# Minibinder design against a Burkholderiales DUF4224 protein

The binder covered a largely helical surface of a DUF4224 domain-containing protein from Burkholderiales, where nonpolar side chains lay among charged residues and exposed backbone. The 71-residue minibinder met it with three helices and their connecting loops. All structures and binding effects described here were computed, not measured.

Target sequence: MADLILSSLEIEALTGYKQPAMQLTALKAQGFHRARRNAAGQVVLERAHYDAVCTGREQTAPPPALRPVKPPRLRTVT

Starting binder: GPPPRPMSPAEQERFLRRLRRYSDAQLEAVAEVVNAILARLKRESPGGAWDEAFVQRVRLVEEERERRRAA

Co-folded model of the target and the binder:
């Protein structure tokens, strides 16, 4: 049974980055526009969203549910 | 910081050392994820940093899997 959220190891392998801000930027650039950071600052990527993007069932729309401003401190709540 | 282009040999070695700390189950889960993305990239052929450095990471994942099977 697969987890509903990709693990930190999976996200690191996908993006090549250890820093959450860099991980999030890389994920959004690749079309994972629902990727976000939780209150702990960790990147959250739902497996269903990952699957839909990988299979081409979901368009890579730019839906900025949170304002993706690149200040020194951007906190994202799940 | 992390390069947007293909990984240097030093970066590849660091990534491989991190892979060697994964449990067998973690390594298999990661392999499933990265191979699914690689298959999509190959099918759609988008150019970009994901293609080069990402392909290297997938190769390193597969090499570590093979290393564990040979052990």
């Amino acid at each position: 049974m697969a987890d509903l959220i990709l693990s930190s190891l999976e996200i690191e392998a996908l993006t090549g980055y250890k820093q959450p801000a860099m991980q999030l930027t890389a994920l959004k650039a690749q079309g994972f526009h629902r990727a976000r950071r939780n209150a702990a600052g960790q990147v959250v990527l739902e497996r269903a969203h990952y699957d839909a993007v990988c299979t081409g069932r979901e368009q890579t729309a730019p839906p900025p549910a949170l304002r993706p401003v690149k200040p020194p401190r951007l906190r994202t709540v799940t | 910081g992390p390069p947007p282009r293909p990984m240097s040999p030093a970066e590849q070695e660091r990534f491989l050392r991190r892979l060697r700390r994964y449990s067998d189950a973690q390594l298999e889960a990661v392999a499933e994820v990265v191979n699914a993305i690689l298959a999509r990239l190959k099918r759609e052929s988008p150019g970009g940093a994901w293609d080069e450095a990402f392909v290297q990471r997938v190769r390193l994942v597969e090499e570590e899997r093979e290393r564990r099977r040979a052990a």

Each candidate carried binder mutations made on the working design, the best so far, and was compared with it.

## The charged edge and flanking contacts

Ser8Asp, Arg18Asp and Trp50Glu together were expected to weaken the complex. Binder Arg18 had formed a salt bridge with target Glu12, and binder Trp50 had rested against target Ala26 and Gln30. No reliable pose emerged; aspartate facing glutamate may have been repulsive.

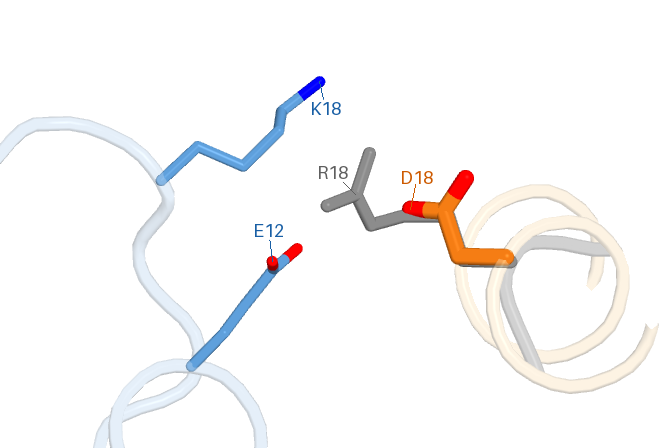
Arg18Asp overlaid on the earlier pose near target Glu12 and Lys18, with the old side chain gray, the new one orange and target residues blue. Dashes in these pictures mark polar contacts in a single prediction; the description keeps to bonds found in a majority of the models.

For Arg18Phe, Ala36Val and Arg40Val, the predicted verdict was detrimental. The candidate could not be placed with confidence. Its nonpolar replacements removed both the charge paired with target Glu12 and the long side chain lying against target Val53 and Cys54.

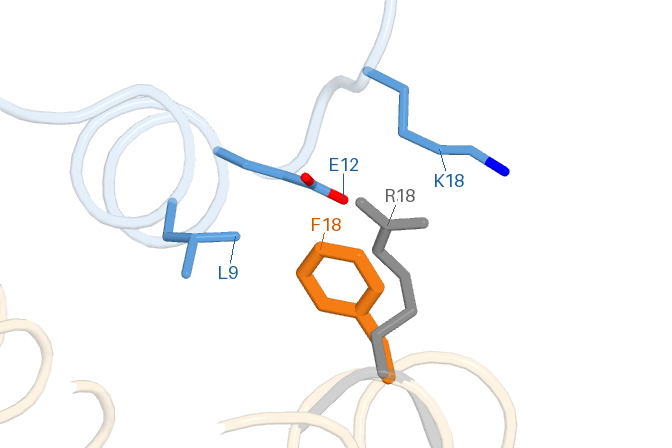
Arg18Phe overlaid on the earlier pose near target Leu9, Glu12 and Lys18.

The Tyr22Phe, Ala36Phe and Arg57Thr candidate showed poorer predicted binding. Arg57, on binder helix 3, had hydrogen-bonded to the backbone of target Ala13 and Leu14. Threonine probably lacked that reach, although the pose was too uncertain to confirm it.

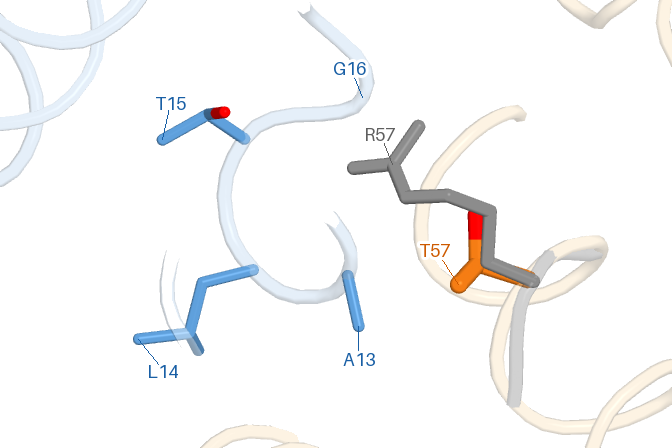
Arg57Thr overlaid on the earlier pose beside target Ala13, Leu14 and Gly16.

## The central helix and its neighbors

Val30Asp with Val34Thr was predicted to loosen the complex. These helix 2 valines had covered target Leu9, Glu10 and Ala13. No dependable pose resulted, and an acid beside target Glu10 was one plausible liability.

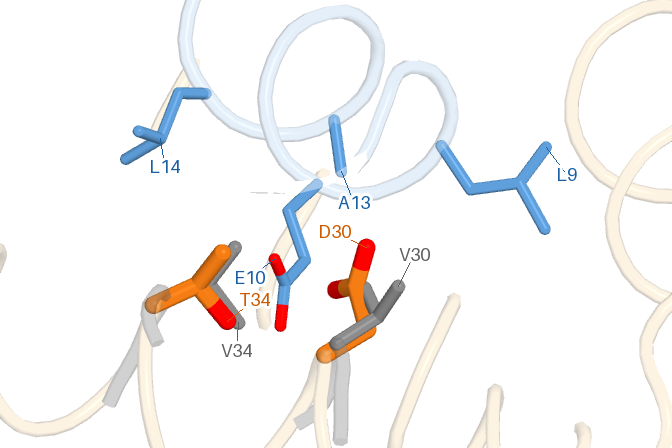
Val30Asp and Val34Thr overlaid on the earlier pose near target Leu9, Glu10 and Ala13.

Val30Phe with Ile37Val was judged unfavorable in the prediction. Binder Ile37 had nestled among target Leu14, Phe32, Tyr50 and Cys54. The shorter valine may have filled that space less well, but the binding mode was unresolved.

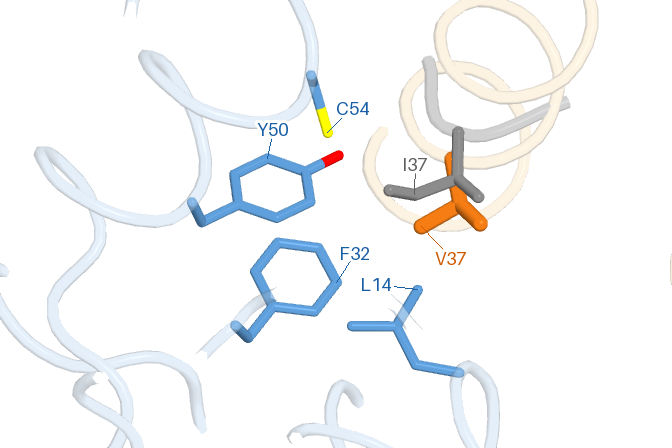
Ile37Val overlaid on the earlier pose among target Leu14, Phe32, Tyr50 and Cys54.

Arg18Asp, Arg40Asp and Ala53Arg gave weaker modelled binding. Acids replaced the arginines facing target Glu12 and Cys54, while binder position 53 had made no lasting contact. Without a credible pose, the effects could not be separated.

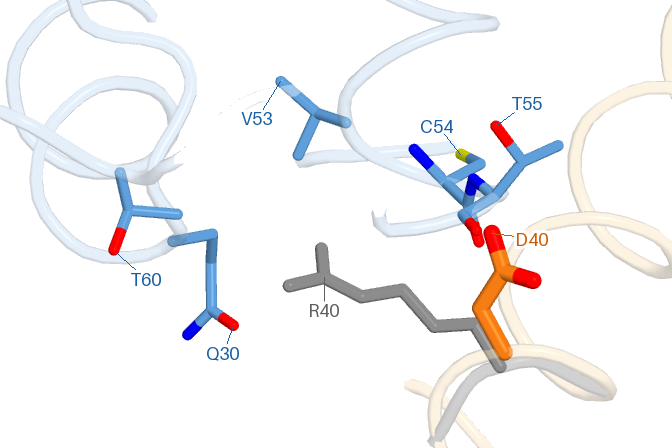
Arg40Asp overlaid on the earlier pose near target Gln30, Val53 and Cys54.

Arg18Gln, Tyr22Val and Val30Trp were expected to leave binding about unchanged. This was despite removing the charge opposite target Glu12 and resizing two side chains on target Leu9. The pose was again uncertain, so contacts offered no explanation, and the starting binder remained the working design.

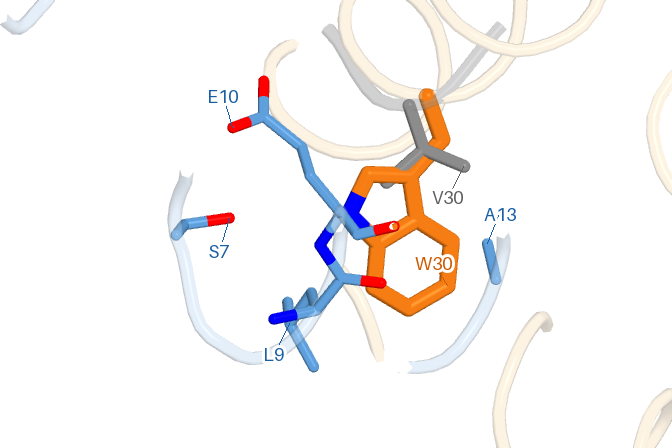
Val30Trp overlaid on the earlier pose near target Leu9, Glu10 and Ala13.

The computed verdict on Ala36Gln with Ala49Gly was beneficial. Binder Ala36 had only grazed target Tyr50, whereas glutamine lay against it and formed a hydrogen bond. Loop position 49 had no stable contact before or after, making the longer, polar side chain the likelier contributor, though it was not tested alone. This candidate became the working design.

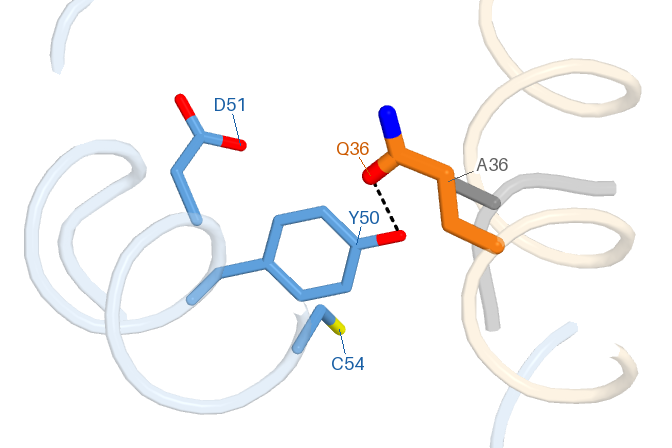
Ala36Gln beside target Tyr50, Asp51 and Cys54.

Val30Glu with Val34Trp showed much poorer predicted binding. No trustworthy pose was found. Glutamate may have repelled target Glu10, and tryptophan may have been too bulky where valine had met target Ala13.

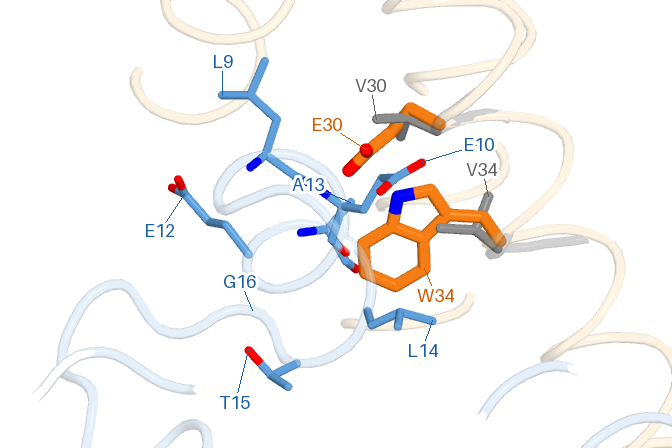
Val30Glu and Val34Trp overlaid on the earlier pose near target Leu9, Glu10 and Ala13.

## Polar contacts and the Leu9 patch

Arg18Asp with Tyr22Phe was expected to weaken binding. Binder Arg18 had leaned on target Glu12 and Lys18, pairing with the former, while binder Tyr22 had touched target Leu9. The new pose was doubtful, and any attraction between aspartate and that lysine apparently did not compensate.

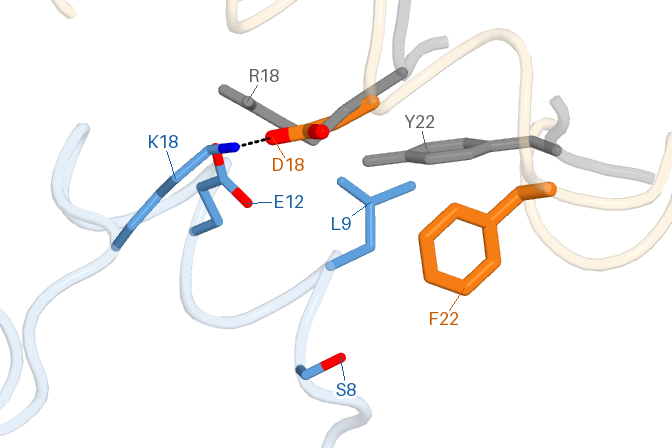
Arg18Asp and Tyr22Phe near target Leu9, Glu12 and Lys18.

Gln26Phe with Gln36Met was assessed as strongly detrimental to modelled binding. Methionine could not reproduce the glutamine's hydrogen bond to target Tyr50, and phenylalanine added bulk by target Leu9. Either could have mattered, as no firm pose emerged.

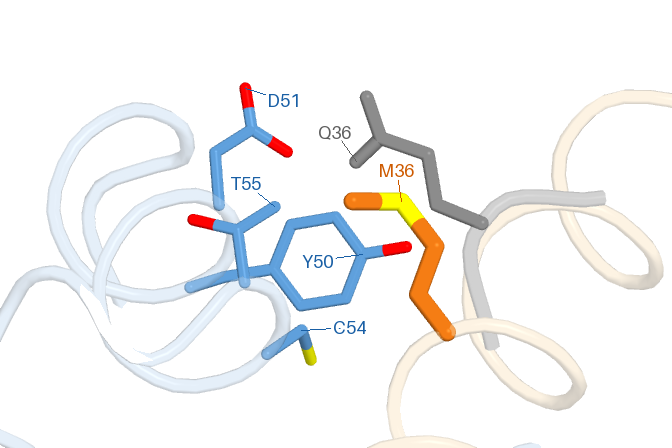
Gln36Met beside target Tyr50, Asp51 and Cys54.

Arg40Asn, Arg43Gln and Arg57Lys gave far weaker predicted binding. The arginines had hydrogen-bonded to the target backbone: Arg40 at Gln30, Arg43 at Cys54, and Arg57 at Ala13 and Leu14. The pose was unreliable, but shorter side chains with fewer donors plausibly could not keep these links.

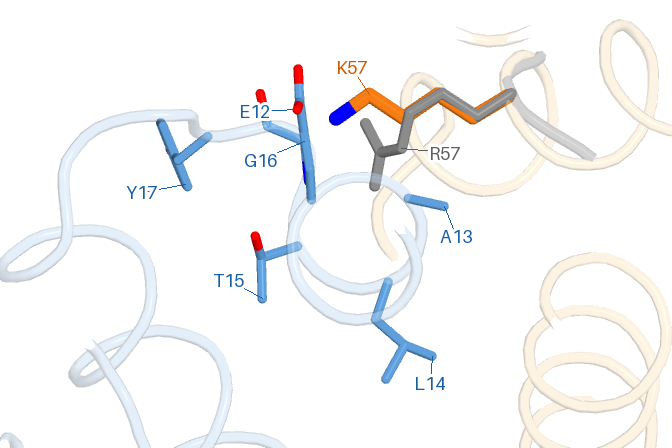
Arg57Lys overlaid on the earlier pose beside target Ala13, Leu14 and Gly16.

Tyr22Asn, Val30Leu and Arg57His were predicted to destabilize the complex greatly. The first two altered the cover over target Leu9, and histidine probably fell short of the backbone that arginine had reached. The candidate had no well-defined placement.

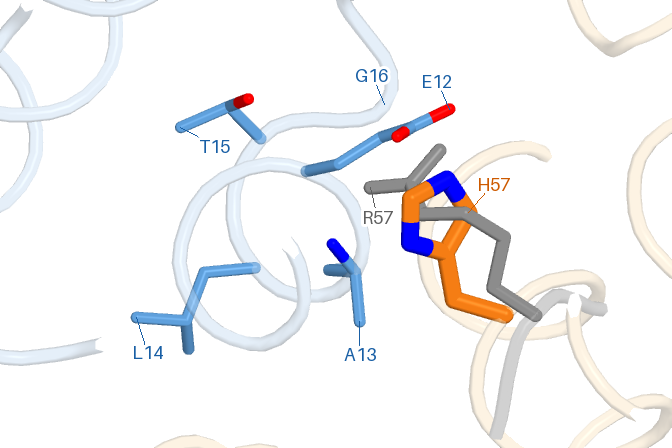
Arg57His overlaid on the earlier pose beside target Ala13, Leu14 and Gly16.

For Gln26Leu with Val30Ser, the computed effect was strongly unfavorable. Both positions had touched target Leu9. Serine offered less nonpolar surface, which leucine may have failed to replace, though the uncertain pose left this open.

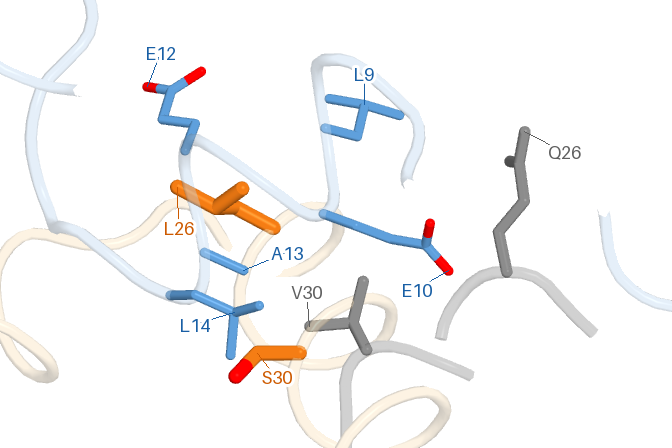
Gln26Leu and Val30Ser near target Leu9 and Glu10.

## Around Leu14 and the adjoining backbone

Glu32Ala, Ile37Gln and Ala53Gly showed much better predicted binding. Binder Gln37 kept isoleucine's contact with target Leu14, gave up those with target Phe32, Tyr50 and Cys54, and hydrogen-bonded to target Gln30. This suggested that a polar tip suited the partly nonpolar site. Binder Gln36 switched its hydrogen bond from target Tyr50 to Asp51 and gained contact with target Cys54.

Binder Glu32 had only brushed target Tyr50, and neither Ala32 nor Gly53 made a steady contact. No mutation was isolated, and all three entered the working design.

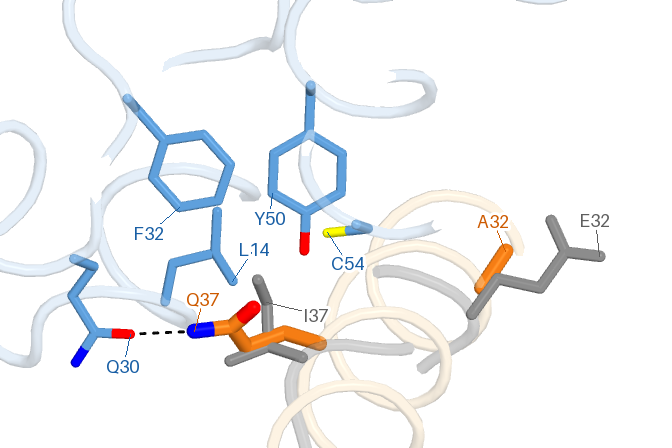
Ile37Gln and Glu32Ala near target Leu14, Gln30, Phe32 and Tyr50.

Ala29Gly, Val30Ile and Phe54Leu were expected to weaken the complex greatly. Isoleucine kept the contacts with target Leu9 and Glu10 and added a backbone hydrogen bond, while glycine remained peripheral. However, binder Leu54 lost phenylalanine's packing on target Leu14, and binder Arg18 and Gln26 no longer packed against target Glu12 and Leu9, respectively. These losses probably outweighed the gains.

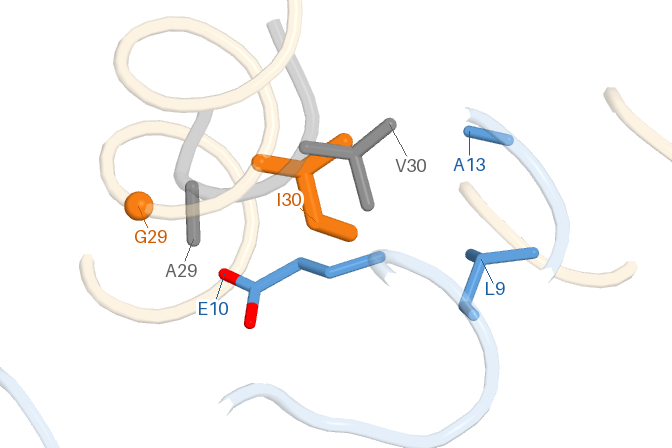
Val30Ile and Ala29Gly beside target Leu9, Glu10 and Ala13.

The predicted verdict on Gln26Glu with Arg57Ser was sharply negative. Binder Glu26 lost contact with target Leu9. Serine still touched and hydrogen-bonded to target Ala13, but missed the target Leu14 backbone and Gly16, suggesting that a short donor only partly replaced arginine.

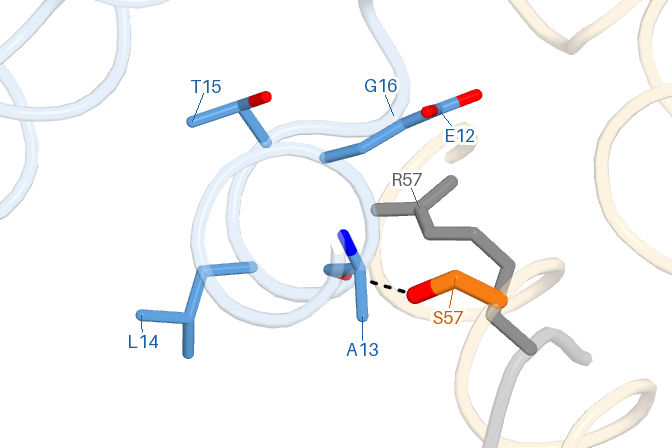
Arg57Ser beside target Ala13, Leu14 and Gly16.

Gln37Gly, Arg43Lys and Arg57Ile gave far poorer modelled binding. The pose shifted, and glycine traded the contacts with target Leu14 and Gln30 for a backbone hydrogen bond to target Tyr50. Lysine merely skimmed target Thr55, and isoleucine retained only packing on target Ala13. Losing both arginines' backbone bonds probably contributed.

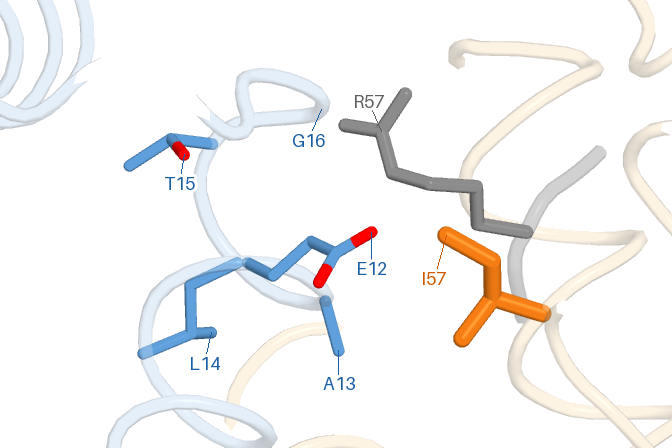
Arg57Ile beside target Ala13, Leu14 and Gly16.

## The resulting interface

The best design carried Glu32Ala, Ala36Gln, Ile37Gln, Ala49Gly and Ala53Gly. Its predicted binding was far better than the starting binder's, and its interface was modelled with confidence.

Final binder: GPPPRPMSPAEQERFLRRLRRYSDAQLEAVAAVVNQQLARLKRESPGGGWDEGFVQRVRLVEEERERRRAA

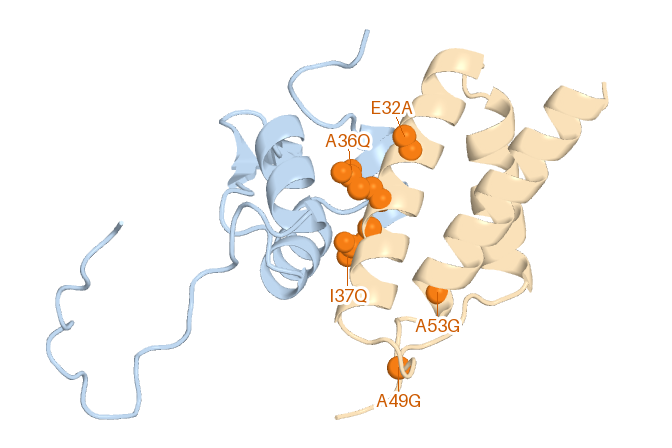
The final complex, with the target pale blue, the binder pale orange and side chains differing from the start as orange spheres.

Although mutations were always tested in groups, the predictions favored a nonpolar center bordered by long hydrogen-bonding side chains. Binder Val30, Val33 and Val34 covered target Leu9, Glu10, Ala13 and Leu14. Aromatic binder residues flanked them, with Phe15 on target Ala13, Tyr22 on target Leu9 and Phe54 on target Leu14, and binder Gln26 completed the cover over Leu9.

The favored polar residues were glutamines at binder positions 36 and 37, reaching target Asp51 and Gln30, and arginines at 40, 43 and 57, reaching the target backbone. Every candidate that replaced one of these arginines was predicted to bind worse, even with lysine. Binder Arg18 paired with target Glu12, although one candidate with glutamine there held level.

The predictions argued against acids at binder positions 18 and 30, beside the target's glutamates, against shortening the backbone-binding arginines, and against removing the side chain at 37. Added hydrophobic bulk was no dependable route to better predicted binding.